Student: How can an antibody grip a site where a small hydrophobic patch is ringed by charges of both signs and exposed backbone? The target is a glutaredoxin from Deinococcus.

Target sequence: MTTVTVYTAGACATSRAVGAFLTRHAIPFTEQNIDHDAQARAELLARADVSALPVTQVGDQIFSGTFRDQREGIARALRLTGGR

Starting antibody Fv: VH: EVQLLESGPGLVKPSQTLSLTCTVSGGSDISFLYDWSWIRQHPGKGLEWIGYISSSGTTNYNPSLKSRVAMSVDTSKNQFSLTLSSVTAADTAVYYCARGVKDVPLFLIWGQGTLVTVSS VL: DIQMTQSPSSLSASVGDRVTIACRASQSISNKLNWYQQKPGKAPKLLIYAASKLKSGVPSRFSGSGSGTDFTLTISSVRPEDFATYFCQQASSSPATFGQGTKVDIK

Folding the sequences together gives this model.
Amino acid sequence: MTTVTVYTAGACATSRAVGAFLTRHAIPFTEQNIDHDAQARAELLARADVSALPVTQVGDQIFSGTFRDQREGIARALRLTGGR
Amino acid sequence: EVQLLESGPGLVKPSQTLSLTCTVSGGSDISFLYDWSWIRQHPGKGLEWIGYISSSGTTNYNPSLKSRVAMSVDTSKNQFSLTLSSVTAADTAVYYCARGVKDVPLFLIWGQGTLVTVSS
Amino acid sequence: DIQMTQSPSSLSASVGDRVTIACRASQSISNKLNWYQQKPGKAPKLLIYAASKLKSGVPSRFSGSGSGTDFTLTISSVRPEDFATYFCQQASSSPATFGQGTKVDIK
């Protein structure tokens, strides 16, 4: 099972859109609010150079930017059908 | 690829103020996820954390240096700066700037360092 | 301030050797111990955080262990590029403090 985590510093349009996308595709995921969890913040930032939130981690892959920027990469990493 | 680069005078006379600027370049802006530190390395290879400043301007200084240290940040220029007043020969060191995780003393990316010599 | 003491101060090793560096904190720091590598003329580079977790891109021959006051950095089979000085650093309380360094030289 591929682990999916959404790192956020609180609710924003992109984090809601990523969450809705994952929910629509029945993909379980964890949300971590790194504004209030210094250890989670360190874990994320030690893995990647991150300048903006949210960040979606799918297994070993990291996606960032707007939902439009993230959607295709997340779908490919999860092997979601998009009209093959 | 985020890069940090220290700039400032390499030679400072005793009793004067040492002043350095760190410029952050690459794919990251100064952000609320990070704290921006100064760390120095003395001859004989000792590392000493000087302090950090957040993007909002919140500072935390090493108590051993607190009375002589000031830091500032200019987020529009992606720069943060250090001043150290009343320097002596004991302040001779390579000075590094570093990007750390906010509220975690974990120094992810370091600049190349700049040698500052305090000498008459 | 939490004092960090490394041992040994220096060591010599041949390529392929297993290298072990110890770091001791003057009081418990849980797992909040970081390791940095510094090559001559270069800035330190983060290797390990939280005592045992490798930073992205660090070769798997590096490992860290320990908790509380006693920590170890291990290089399972040293390579030519690993000859450097290594520093531990506690992240438990302000001010952040570093060990004095361990220089690893070629034998």

Tutor: It has to cover nonpolar surface without stranding polar groups. The target's helix presents A42, L45 and A46 beside charged R41 and E43, flanked by loops around D35 and from V50 to L53. Numbering is sequential along each chain. Every structure and binding outcome here is computed from a model of the interface, not measured.

Student: What does heavy Y34->F/L106->M/L108->D do? Y34 touches target L45 and V50 and hydrogen-bonds to the V50 backbone, L106 grazes A42, and L108 rests against L45.

Tutor: Predicted binding is greatly reduced from the starting baseline, and no reliable pose emerges. Placing a carboxylate beside target L45 is plausibly costly, though the substitutions cannot be separated.

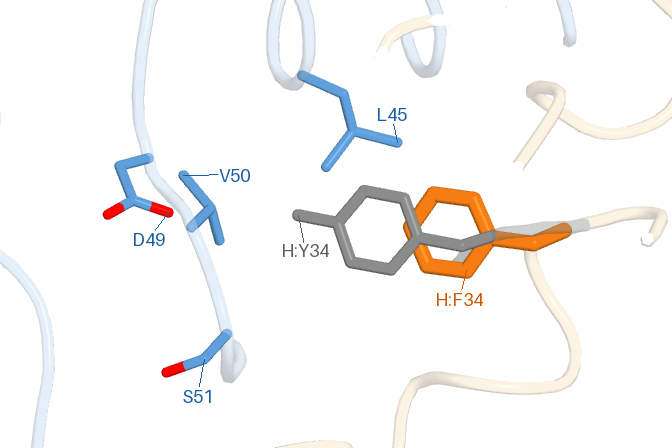
Heavy Y34->F is shown near target L45, D49, V50 and S51, with the old side chain gray, the new one orange and target residues blue. In every panel, a dashed line is a polar contact in that particular model; some don't hold up in repeat predictions, and the text doesn't count them.

Student: And heavy G27->L/F32->W/K102->D? G27 has no steady contact, F32 touches target A9, and K102 lies against target R41, hydrogen-bonding to it through its own backbone.

Tutor: This variant comes out far behind in the prediction. Aspartate might seem a natural partner for target R41, but without a dependable pose, contacts cannot explain the loss.

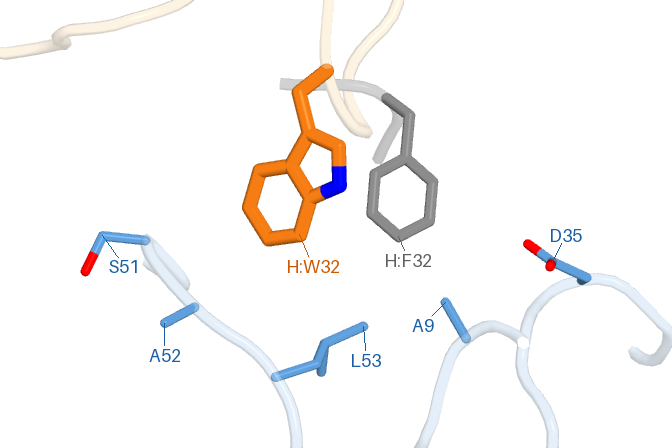
Heavy F32->W is shown near target A9, D35 and L53.

Student: What about heavy Y34->F/V101->T? Y34 has its hydrogen bond to target V50, and V101 sits against target R41, A42 and L45.

Tutor: It underperforms in silico. The pose shifts: F34 keeps only L45, T101 keeps A42 and L45, and heavy R99 loses its salt bridge to target D49, although heavy S28 and I30 gain loop contacts. Threonine may be too polar for this patch, or the missing tyrosine hydroxyl may contribute.

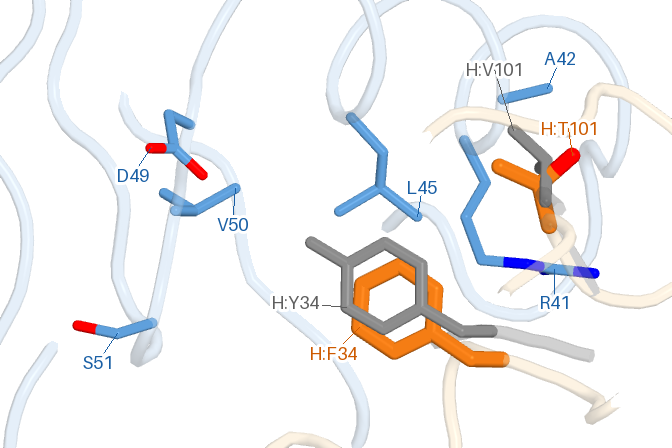
Heavy Y34->F/V101->T is shown with target R41, A42, L45 and V50.

Student: How does heavy R99->F/L108->V fare? R99 pairs with target D49, and L108 touches target L45.

Tutor: Predicted binding is essentially unchanged, so the baseline stays. F99 has no stable contact, V108 only brushes L45 and A46, and heavy Y34 loses its hydrogen bond. Meanwhile heavy I30 gains target S51, A52 and L53. That packing may compensate, or the lost polar bonds may be worth little.

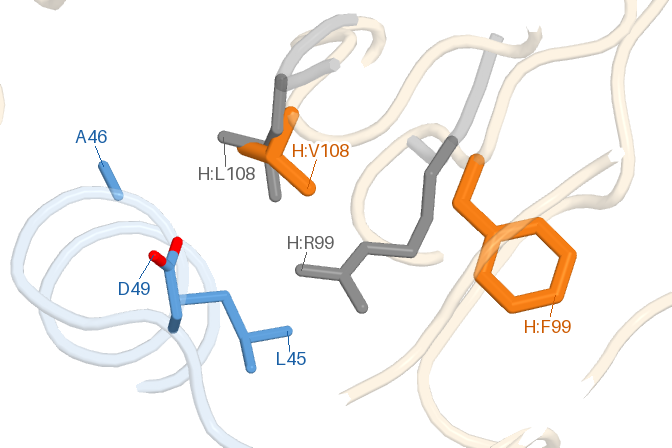
Heavy R99->F/L108->V is shown with target L45, A46 and D49.

Student: What happens with heavy D29->T/S31->I/L108->Y? D29 has no steady partner, S31 skims target S51, and L108 meets target L45.

Tutor: There is a large predicted loss, with no trustworthy pose. Tyrosine might be too bulky beside the helix, but the CDR-H1 substitutions could equally disturb their loop.

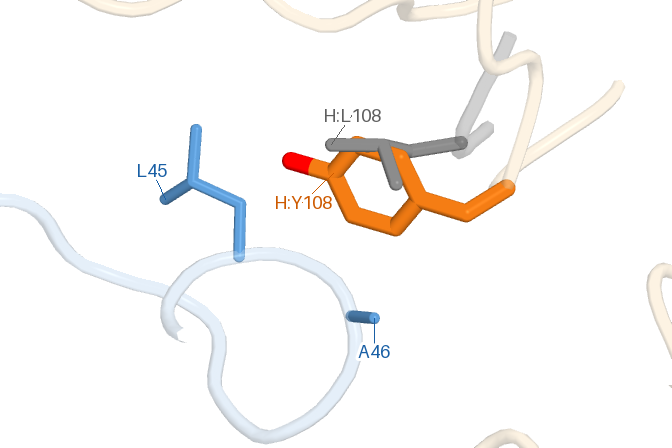
Heavy L108->Y is shown beside target L45 and A46.

Student: And heavy L33->T/K102->R with light Y49->W? L33 touches target I34, L45, V50 and L53, and K102 holds R41. Y49 contacts target E43 and A46, with a hydrogen bond to E43.

Tutor: This variant outperforms the baseline in silico, and all three substitutions carry forward. T33 contacts I34 and R41. R102 keeps the R41 contacts despite their like charges, and adds a salt bridge to target D35 and a hydrogen bond to its backbone. W49 gives up the hydrogen bond but covers A42 too. Heavy D29 also gains a backbone hydrogen bond with target S51, and heavy I30 settles against V50 and S51. Arginine's reach and tryptophan's broad face plausibly help, but no substitution is isolated.

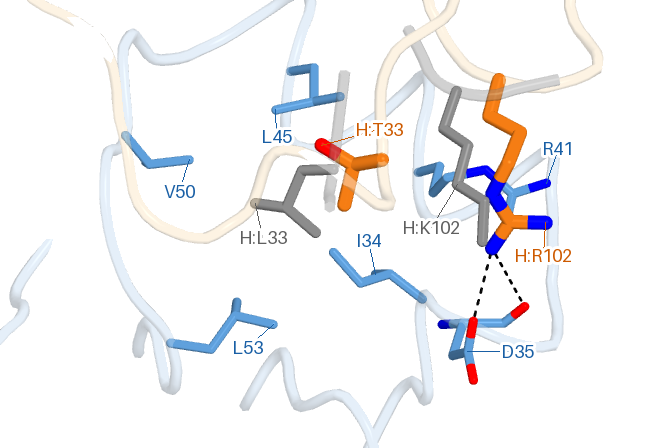
Heavy L33->T/K102->R is shown with target I34, D35, R41 and L45.

Student: From that baseline, what does heavy Y34->A/L106->Y do? Y34 now rests on target L45, and L106 grazes target A42.

Tutor: It is expected to reduce affinity sharply, and the model settles on no convincing pose. Alanine may leave a cavity over L45, while tyrosine may crowd CDR-H3.

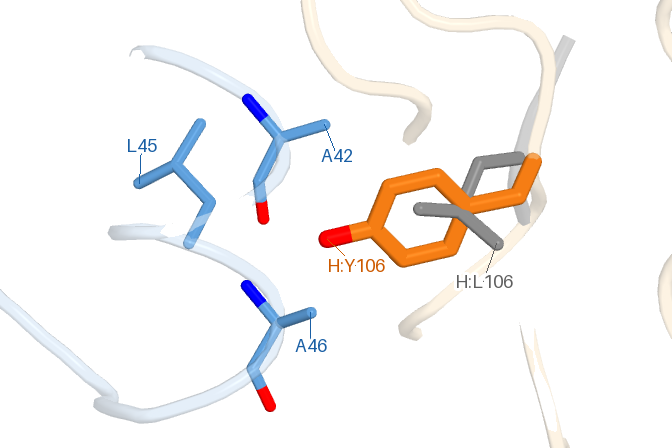
Heavy L106->Y is laid onto the earlier design's pose near target A42, L45 and A46.

Student: What about heavy T33->L/R102->P/D103->E? T33 touches target I34 and R41, R102 engages D35 and R41, and D103 forms a salt bridge with R41.

Tutor: Predicted binding is strongly reduced. E103 keeps the bridge, but P102 merely leans on R41, and L33 contacts target L53 instead. Heavy D29 and I30 lose contacts around target S51 as heavy F32 moves in. Proline has neither a backbone NH nor a positive charge, so losing the bonds to R41 and D35 is a likely cause.

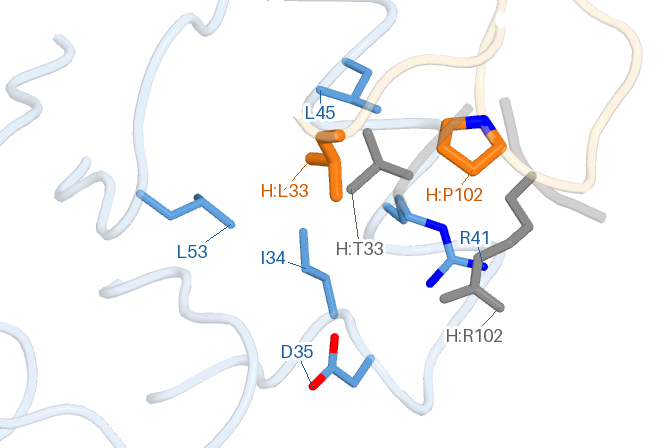
Heavy T33->L/R102->P is shown with target I34, D35, R41 and L53.

Student: And heavy S28->R/F32->Q? S28 brushes target V50 and S51, while F32 lies against target A9, D35 and L53.

Tutor: It comes out behind in the prediction. R28 only skims S51, and Q32 has no lasting contact. Heavy D29 loses its backbone bond, and heavy I30 loses target S51 and A52. The aromatic ring may both cover the target and brace its own loop.

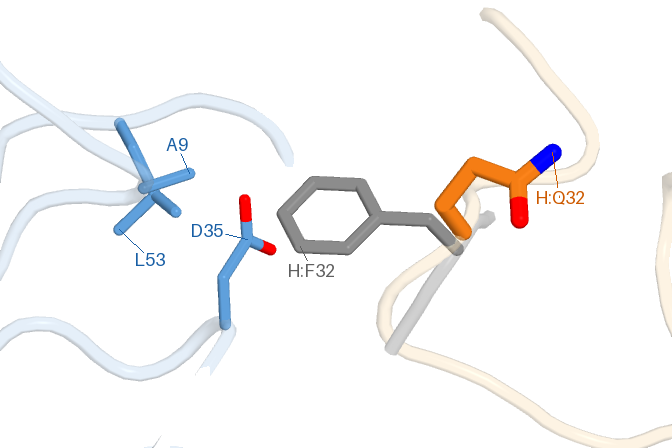
Heavy F32->Q is shown with target A9, D35 and L53.

Student: How does heavy Y34->S/L106->T compare? Y34 covers target L45, and L106 lightly contacts target A42.

Tutor: It underperforms badly in silico and yields no reliable pose. Every variant replacing Y34 so far loses, which suggests that tyrosine suits this spot, although each carries other substitutions.

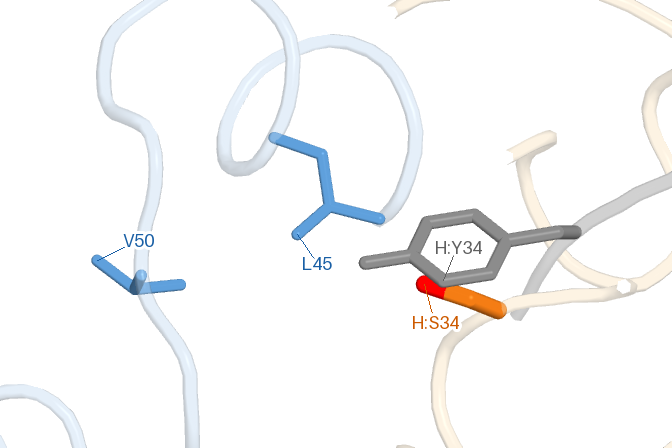
Heavy Y34->S is shown with target L45 and V50.

Student: What of heavy I30->R/L108->I with light K55->W? I30 spans target V50 through L53, L108 touches L45 and A46, and K55 grazes A46.

Tutor: The predicted loss is large. R30 hydrogen-bonds to the S51 backbone but otherwise touches only L53, and I108 scarcely reaches L45, though W55 covers L45 and A46. Heavy D29 loses its backbone bond, heavy F32 its L53 contact, and heavy R102 its salt bridge. The new contacts apparently cannot replace a close nonpolar fit.

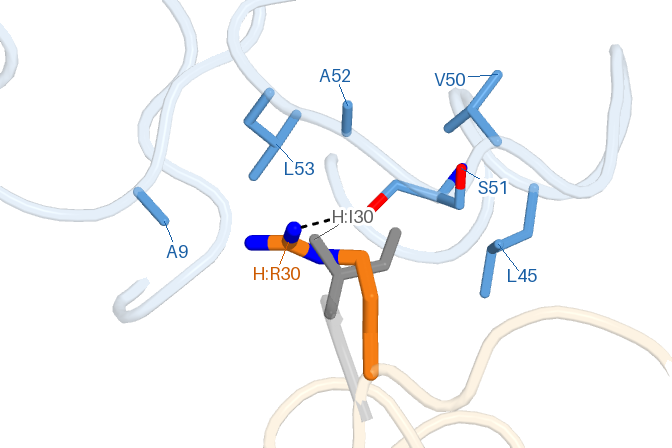
Heavy I30->R is shown with target V50, S51, A52 and L53.

Student: And heavy V101->L/R102->K with light K53->L? V101 meets target R41, A42 and L45, R102 engages D35 and R41, and K53 pairs with E43.

Tutor: The variant falls far behind in the prediction, without a credible pose. Leucine cannot form the E43 salt bridge, and even the conservative heavy substitutions might spoil the fit around R41.

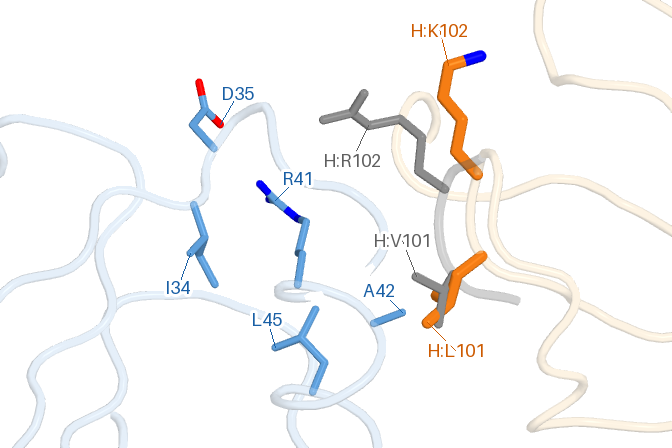
Heavy V101->L/R102->K is shown near target D35, R41, A42 and L45.

Student: What does heavy G26->S/P105->F do? Neither original residue has steady contact with the target.

Tutor: Predicted binding is improved, and both substitutions join the baseline. Neither new residue makes steady contact either, while heavy D103 loses its bridge to target R41 and heavy V104 loses target A42. The contacts do not explain the gain. Replacing glycine and proline changes backbone preferences, so loop shape might be responsible.

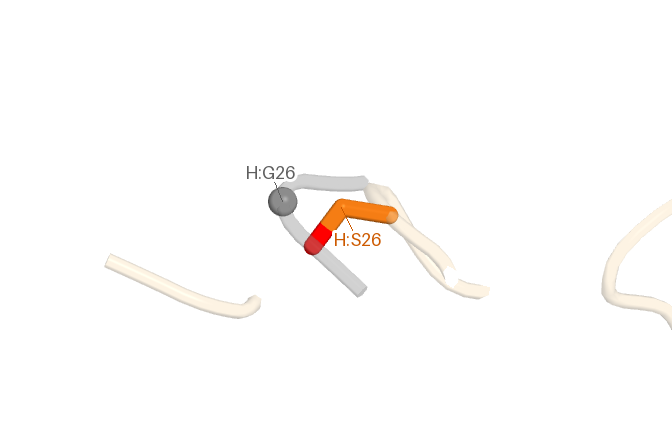
Heavy G26->S is shown, with no target residue near enough to draw.

Student: How about heavy I30->L with light S56->W? I30 covers target V50 through L53. S56 hydrogen-bonds to the backbones of target A46 and R47 and touches R47.

Tutor: The prediction is about level, and the baseline stays. L30 covers the same stretch, so leucine seems an adequate replacement. W56 touches R47 without those hydrogen bonds, heavy D29 loses its backbone bond, and light K55 loses A46. Tryptophan's larger surface may offset these losses.

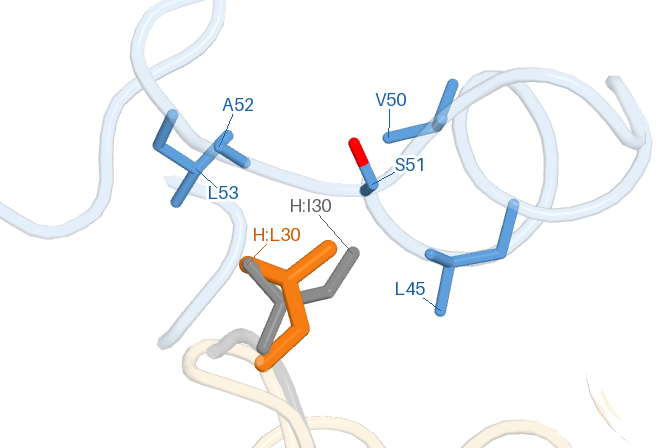
Heavy I30->L is shown with target V50, S51, A52 and L53.

Student: And heavy D29->S/D103->Y with light W49->V? D29 bonds to the target S51 backbone and touches A52, D103 brushes R41, and W49 covers A42, E43 and A46.

Tutor: This is expected to reduce affinity greatly, and no dependable pose results. Valine probably cannot cover the helix as tryptophan does, though the heavy substitutions may share the blame.

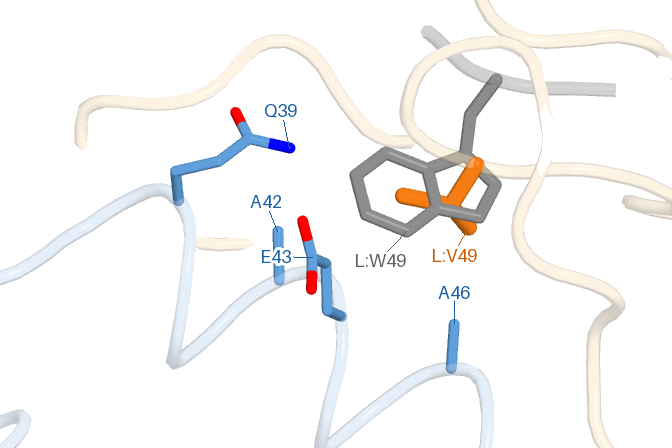
Light W49->V is shown near target Q39, A42, E43 and A46.

Student: What about heavy V101->I/R102->Y with light K53->R? V101 touches target R41, A42 and L45, R102 holds D35 and R41, and K53 bridges to E43.

Tutor: It underperforms by a wide margin in silico. R53 keeps the bridge and I101 keeps A42 and L45, but Y102 has no steady partner. Heavy D29 and I30 lose loop contacts, while heavy V2 and F32 gain some. Losing the hold on D35 and R41 is the likeliest reason, consistent with the other variants replacing R102.

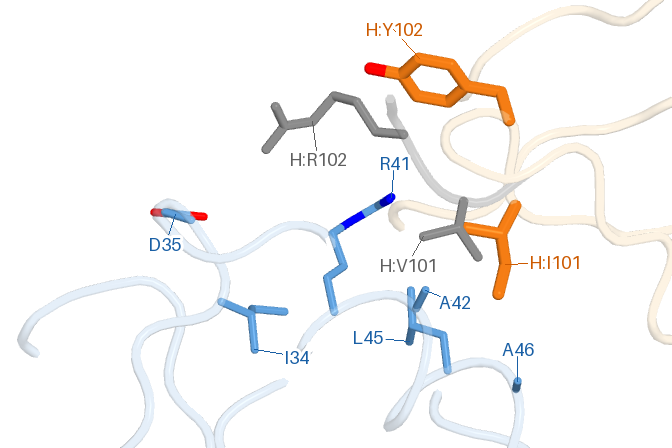
Heavy V101->I/R102->Y is shown with target D35, R41, A42 and L45.

Student: Which design is best overall?

Tutor: The one carrying heavy G26->S/L33->T/K102->R/P105->F and light Y49->W. It comes out far ahead of the start in the prediction, with a confidently modelled interface.

Final sequence: VH: EVQLLESGPGLVKPSQTLSLTCTVSSGSDISFTYDWSWIRQHPGKGLEWIGYISSSGTTNYNPSLKSRVAMSVDTSKNQFSLTLSSVTAADTAVYYCARGVRDVFLFLIWGQGTLVTVSS VL: DIQMTQSPSSLSASVGDRVTIACRASQSISNKLNWYQQKPGKAPKLLIWAASKLKSGVPSRFSGSGSGTDFTLTISSVRPEDFATYFCQQASSSPATFGQGTKVDIK

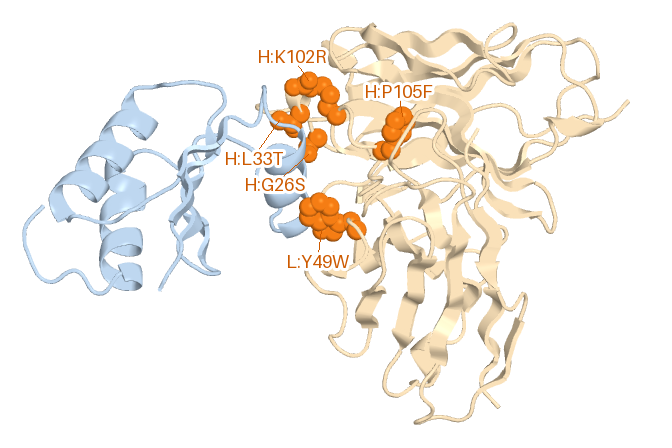
The final complex is shown with the target pale blue, the binder pale orange and side chains that differ from the start as orange spheres.

Student: So what does this target want from a binder?

Tutor: The predictions favor close nonpolar cover of the target helix at A42, L45 and A46, from aromatic heavy Y34 and light W49 and aliphatic heavy V101 and L108. They favor isoleucine or leucine at heavy 30 along target V50 through L53, with heavy F32 against A9 and heavy T33 against I34 and R41. At the rim, they favor arginine at heavy 102 for target D35, its backbone free to bond with R41, and a positive side chain at light 53 for E43.

They disfavor variants that shrink the aromatics, put charged or polar groups on the nonpolar patches, or replace that arginine. Since the substitutions come in groups, each positional preference remains an inference.